The starting design is a 64-residue helical minibinder that lays its first and third helices against translation initiation factor IF-3 from Chloroflexota. All structures and shifts in binding described here are computed, not measured.

Target sequence: MSATDFRVNEGIRVPEVRLIGPDGGNVGVVPIKQALQIARDAELDLVEVSPNATPPVCRVMDFGKFVYERAKKDRDAKRSQTKIEVKEIRLRPKTNEAHRGFKVDDARRWLLQGHKVRVTIKFRGREMDYPEIALEDLKEIAESLADVSTVEQSPQMEGRTMLVVLAPAKGGAKKKEKADQPAAEKETQTQS

Starting binder: SEDEEEFNAFIIAFIKIMLDEDLSSEEIVKRLMPLIKQMSKSKNPEVKSFRRSVIRQARRIANQ

Folding the sequences together gives this model.
Amino acid sequence: MSATDFRVNEGIRVPEVRLIGPDGGNVGVVPIKQALQIARDAELDLVEVSPNATPPVCRVMDFGKFVYERAKKDRDAKRSQTKIEVKEIRLRPKTNEAHRGFKVDDARRWLLQGHKVRVTIKFRGREMDYPEIALEDLKEIAESLADVSTVEQSPQMEGRTMLVVLAPAKGGAKKKEKADQPAAEKETQTQS
Amino acid sequence: SEDEEEFNAFIIAFIKIMLDEDLSSEEIVKRLMPLIKQMSKSKNPEVKSFRRSVIRQARRIANQ
């Protein structure tokens, strides 16, 4: 919804409105000229907040403040709706260290961007005889990413695949949770 | 209409300044002043009334 969707002051083109005063009081149904004068006398604006009502509902308020606060609310809501995806890295048991490093770097980048990461190890043939190798590999990967992630789903087998799911650490990409408690102790004493 | 488009353009410019997270309160007020001057040149009644609202916001911020 655009902040430009509201009719205000002289843009309101109806003969009568239900007027709500700046304190929220219902003034009643009044002619548009009277509503405009009331807003002017209060050094505020007349804003058509319910155009589809009969008669339309208008409120006396500071339009600049209203527009700013609405746009800020919309921006903040949009931020909370950041599209979170689940990215996947695929490995074999005992993937060599160079290939593993590149995939862990990808995972770190995605976790810092707010995505979840699924790490999968697919078994072939006799590799199914040694699932403990994959378990150790997944634990090592989760540990190497512990500064930017938490384990959402512990390592577990699903068919011929062992997987773990990592979620971004709380607070997004911020690193303030690395402090042990000496600084937090001082900050918790702000109220007495 | 052209008047409606002008009015909307000033609203958008105001919002862009007010929501710029890189600006301090002092910088916001400085950016609002040329906008207020531009609005004073308009004959559009909606722009005239919006200008008063923008002035109120600039004063509020300057007094923080």

Helix 1 supplies most of the nonpolar contact, with the binder's Phe7, Ile11, Phe14, Ile15, Met18 and Leu19 covering a strip that includes target Phe63, Val67, Tyr68 and Ala71. Just past that helix, binder Glu21 pairs with target Arg75 and Arg79. Helix 3 is more polar, gathering binder Ser53, Arg56 and Gln57 around target Asp62. Each mutant is built on, and compared with, the best design so far, called the current lead.

The first mutant combines E4R and L19A, and predicted affinity falls sharply. Binder Leu19 lay against target Tyr68, Ala71 and Lys72, with a backbone hydrogen bond to target Arg75, whereas alanine only grazes the surface. The new Arg4 reaches the backbone of target Thr4 and Phe6, but binder Gln57 loses its bond to target Asp62. The losses may outweigh the gain here, though neither change can be blamed alone.

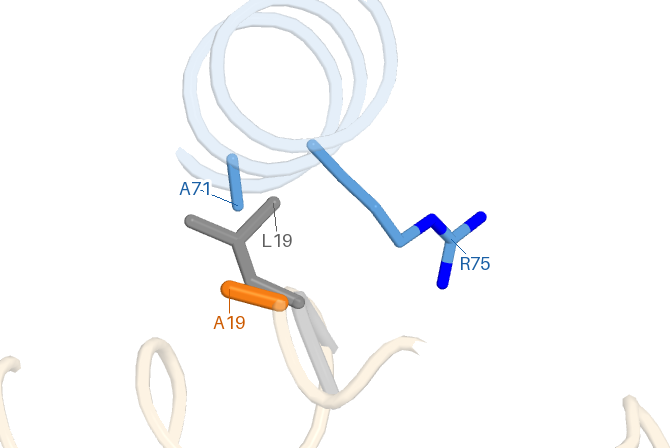
L19A beside target Ala71 and Arg75, with the old binder laid onto the new pose, the old side chain gray, the new one orange and target residues blue. Each close-up shows one of several predicted models, with close polar atoms joined by dashes; only those that persist from model to model count as bonds in the text.

E2A, K16R and E21P together are expected to reduce affinity. Binder positions 2 and 16 have no lasting contact with the target before or after. That leaves position 21 as the likeliest cause, since proline has no charge to sustain the salt bridges to target Arg75 and Arg79.

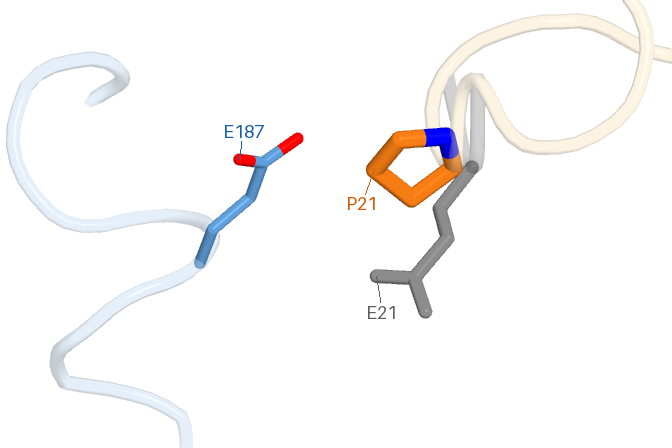
E21P with target Glu187, the old binder superimposed on the new pose.

With E4R, I15S and M18V, the modelled interface deteriorates badly. Binder Arg4 again bonds to the target backbone, though close to the like charge of target Arg7, and binder Val18 still meets target Tyr68. Small, polar serine, however, scarcely reaches target Val67 and Ala71, which isoleucine covered. That lost packing plausibly contributes, as may the shifted hydrogen bonds of binder Ser53.

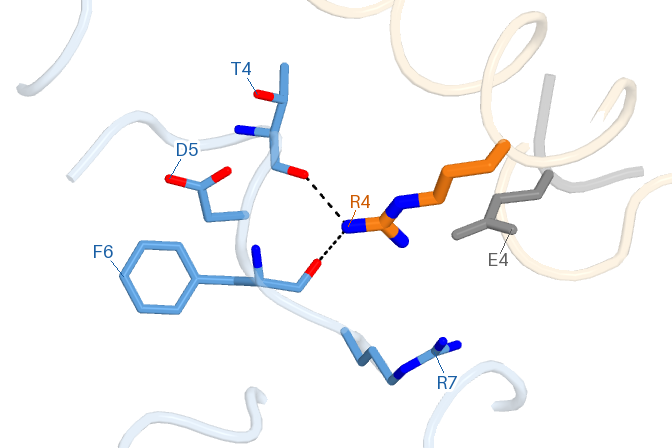
E4R alongside target Thr4, Asp5, Phe6 and Arg7.

In helix 3, P45D, F50H and Q57A are predicted to diminish binding greatly. Binder Pro45 rested on target Glu10, binder Phe50 on target Phe63, and binder Gln57 bonded to target Asp62. The mutant cannot be placed reliably on the target, so any cost of disturbing the aromatic pair or removing the hydrogen bond is inferred from the old contacts.

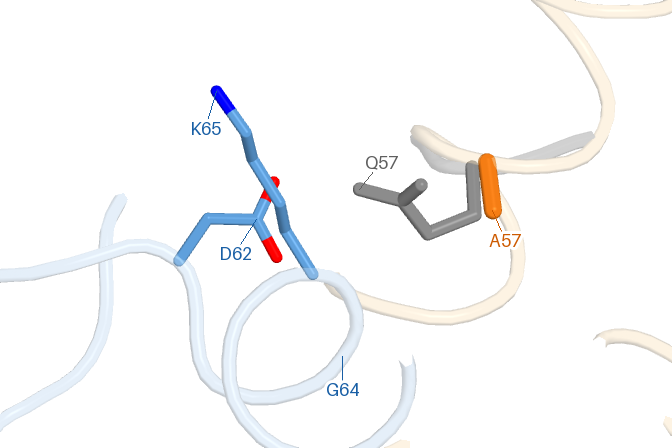
Q57A overlaid on the earlier pose, near target Asp62, Gly64 and Lys65.

Next come I11L, I15L and Q57A, and predicted affinity decreases steeply. Binder Ile11 sat against target Thr4 and Phe63, and binder Ile15 against target Val67 and Ala71. Leucine is just as greasy but branches differently, so shape may matter. With the Gln57 side chain also gone from the binder and no dependable model of the complex, the cause stays open.

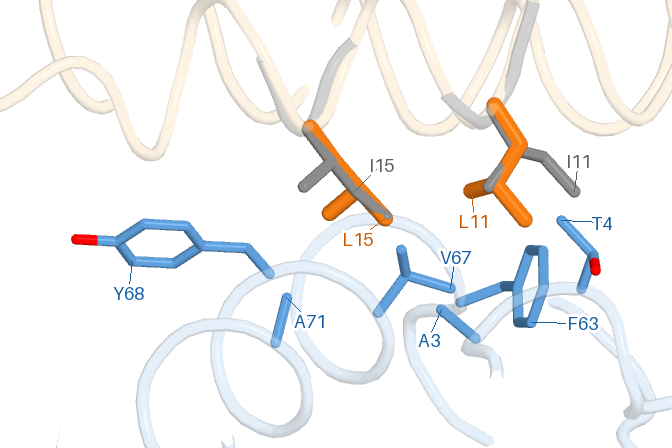
I15L and I11L on the earlier pose, with target Ala3, Thr4, Phe63, Val67, Tyr68 and Ala71.

Pairing I11V with E21P is expected to reduce affinity severely. Valine shortens the side chain that met target Thr4 and Phe63, while proline removes the acid facing target Arg75 and Arg79. Weakening both sites could explain the result, although the mutant's placement is too uncertain to confirm it.

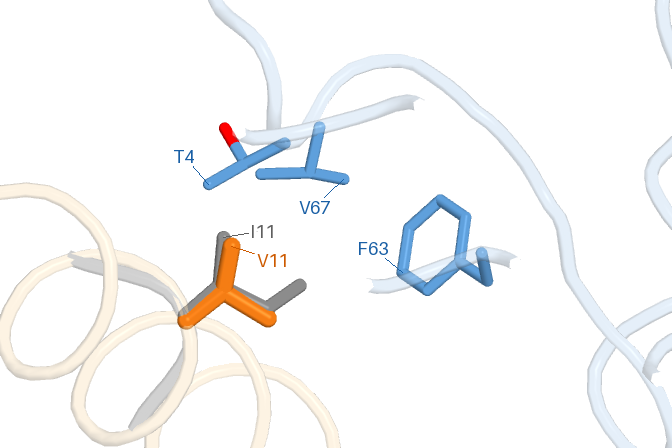
I11V set onto the earlier pose, beside target Thr4, Phe63 and Val67.

For E5K, Q38K and Q57A, predicted affinity falls a long way. Binder Glu5 and Gln38 had no stable partners on the target, whereas binder Gln57 bonded to target Asp62 and leaned on its Gly64 and Lys65. No trustworthy pose emerges. Every mutant carrying Q57A has fared this way, which casts suspicion on it, but the added positive charge may also matter.

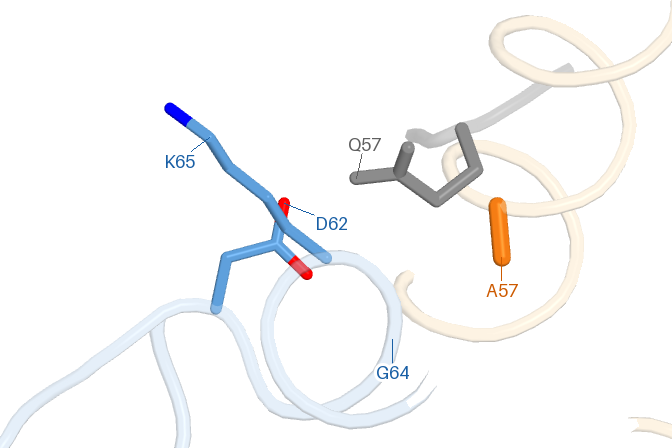
Q57A with target Asp62, Gly64 and Lys65.

The combination of F7Y, F14L and R56L is predicted to diminish binding. The binder adopts a different pose, in which its Tyr7 bonds to the backbone of target Thr54 and its Leu14 brushes target Ser50. The original phenylalanines covered target Val8, Phe63, Gly64 and Val67. Binder Leu56 finds no steady partner where arginine paired with target Asp45 and Asp62, suggesting that some of these contacts help set the orientation.

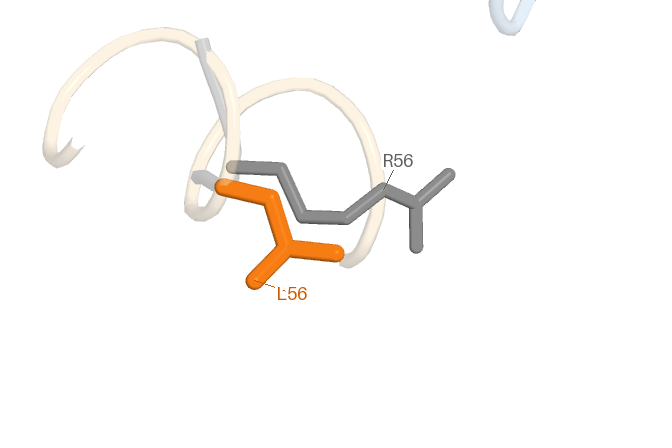
R56L with the old binder laid onto the new pose and no target residue near enough to draw.

When L19P, R52E and R56Q are made together, predicted affinity decreases drastically. R52E could relieve repulsion from target Arg40, but R56Q removes the charge that matched target Asp45 and Asp62. Proline, lacking a backbone NH, may also distort the end of helix 1, where leucine met target Tyr68, Ala71 and Lys72. There is no reliable pose in which to check these ideas.

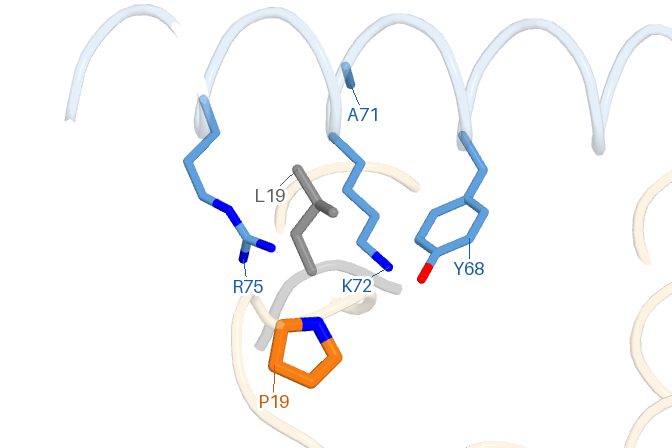
L19P placed on the earlier pose, among target Tyr68, Ala71, Lys72 and Arg75.

With F7W, E21M and E46L, the modelled interface deteriorates. Binder Trp7 keeps phenylalanine's contacts with target Val8 and Phe63, so the larger ring seems to fit. More probable costs are binder Met21, which cannot form salt bridges to target Arg75 and Arg79, and binder Leu46, which only skims target Gly11 where glutamate sat against it.

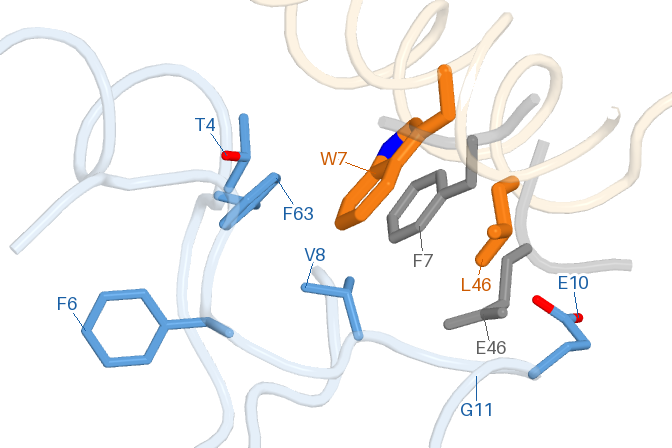
F7W and E46L with target Thr4, Phe6, Val8, Glu10, Gly11 and Phe63.

Pairing M18V with L19A is expected to enhance affinity. Binder Val18 retains methionine's contact with target Tyr68 and adds a backbone hydrogen bond to target Lys72, while binder Ala19 gives up most of leucine's packing. The binder's Phe14 and Gln57 now meet target Tyr68 too, so the smaller side chains may let both helices settle around that ring. Each change appeared earlier in a poorer mutant, which suggests that context matters. This design becomes the current lead, and both changes carry forward.

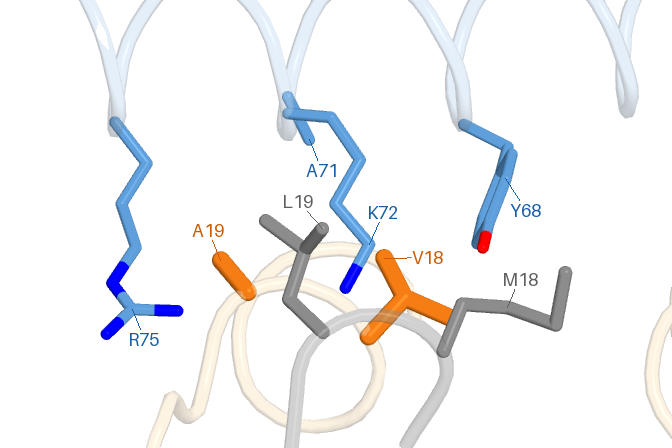
L19A and M18V beside target Tyr68, Ala71, Lys72 and Arg75.

On that background, N8Q, F14M and Q57M make predicted affinity fall sharply. Each new side chain keeps its predecessor's partners: target Thr4 for binder position 8, target Val67 and Tyr68 for 14, and target Tyr68 for 57. These contacts do not explain the drop. The cost may be indirect, as binder Val18 loses its bond to target Lys72, and binder Arg60 loses the salt bridge to target Asp62 that it makes in the current lead.

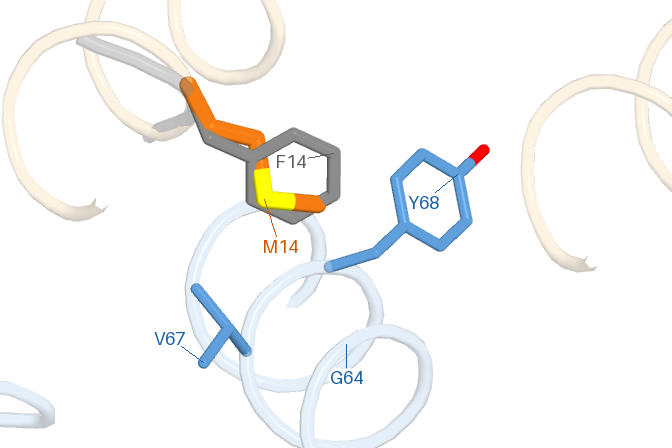
F14M near target Gly64, Val67 and Tyr68, with the old binder overlaid on the new pose.

F14L, A19S and D20G are predicted to diminish binding substantially. Binder Leu14 still meets target Val67 but, unlike phenylalanine, misses target Tyr68. Binder positions 19 and 20 remain marginal contacts, while its Glu21 loses the salt bridge to target Arg79. Lost aromatic packing and a loop loosened by glycine are both plausible causes.

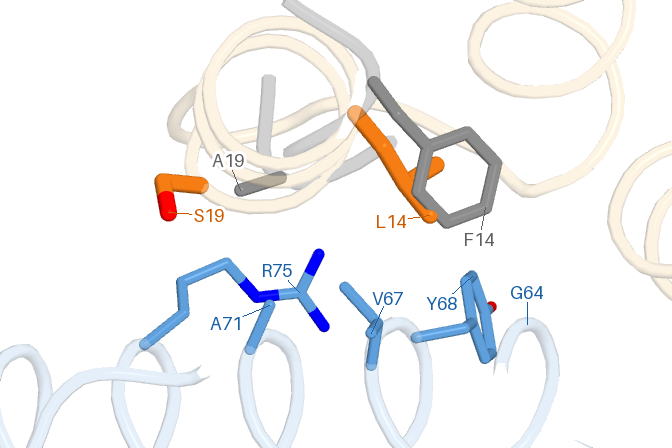
F14L and A19S with target Gly64, Val67, Tyr68, Ala71 and Arg75.

Combining V18E and S53R brings a large decrease in predicted affinity. Glutamate puts a charge where binder Val18 lay on target Tyr68, and bulky arginine replaces a serine that bonded to the backbone of target Gly64. Burying charge or crowding this close approach could be responsible, but the complex cannot be modelled with confidence.

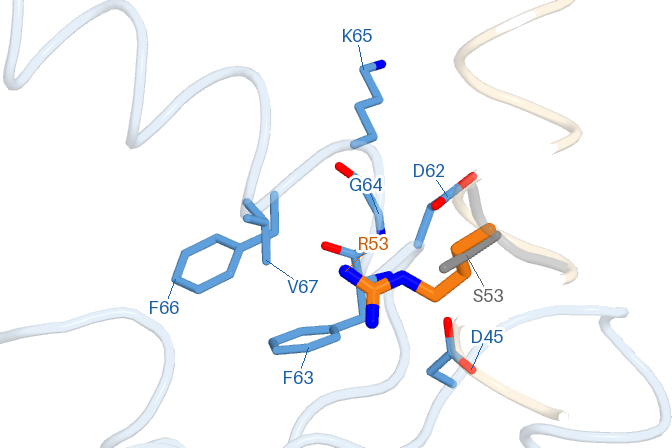
S53R mapped onto the earlier pose, with target Asp45 and the stretch from Asp62 to Val67.

With E4R, F7M and N8Q, predicted affinity rises. Where binder Glu4 had no steady contact, arginine hydrogen-bonds to the backbone of target Thr4, Asp5 and Phe6 and rests against target Arg7 despite their like charges. Binder Gln8, longer than asparagine, adds a bond to the backbone of target Thr4. These gains seem to outweigh binder Met7's lighter touch on target Val8 and Phe63, though no single change can take the credit. All three carry forward into the current lead.

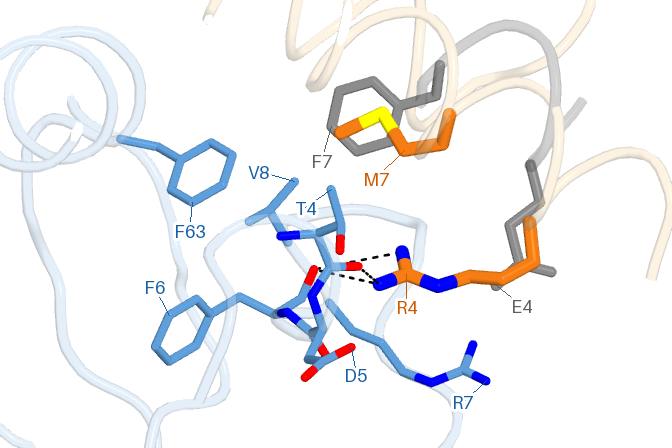
E4R and F7M beside target Thr4, Asp5, Phe6, Arg7, Val8 and Phe63.

Adding I11K and E21Y makes the modelled interface deteriorate severely. Binder Ile11 made nonpolar contact with target Ala3, Thr4 and Phe63. Lysine keeps part of this and bonds to the backbone of target Thr4 and Phe6, but binder Arg4 loses its bonds there, as if the two positive side chains compete. Binder Tyr21 still lies against target Arg75 but forfeits the salt bridge to target Arg79.

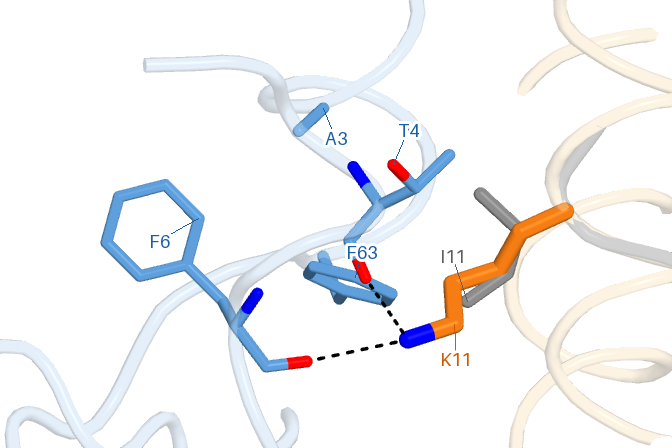
I11K with target Ala3, Thr4, Phe6 and Phe63, the old binder superimposed on the new pose.

The best design overall carries E4R, F7M, N8Q, M18V and L19A. Its predicted affinity is far higher than the starting design's, and its interface is modelled with confidence.

Final binder: SEDREEMQAFIIAFIKIVADEDLSSEEIVKRLMPLIKQMSKSKNPEVKSFRRSVIRQARRIANQ

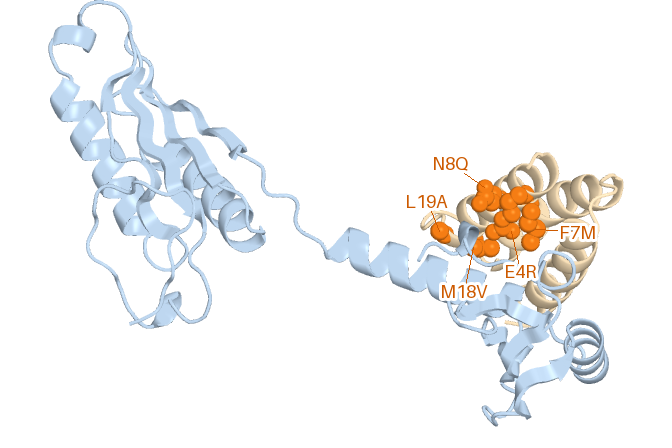
The whole final complex, with the target pale blue, the binder pale orange and side chains that differ from the start as orange spheres.

Against this target, the predictions favor a nonpolar core with well-matched polar edges. Since every mutant combines changes, the preferences at individual positions are inferences. The target's Phe63, Val67, Tyr68 and Ala71 are best served by binder isoleucines at 11 and 15 and phenylalanines at 14 and 50, with compact Val18 and Ala19 taken as a pair. The target backbone from Thr4 to Phe6 suits long hydrogen-bond donors, here binder Arg4 and Gln8, introduced alongside Met7.

Charge should complement each patch. The predictions favor glutamate at binder position 21, facing target Arg75 and Arg79, and arginines at binder positions 56 and 60 for the acidic patch of target Asp45 and Asp62. Nearby, they favor the binder's small, polar Ser53 and its Gln57. They argue against shrinking or charging binder positions 11 and 15, giving up the ring at 14, crowding 53, replacing the glutamine at 57, and removing the charges at 21 and 56.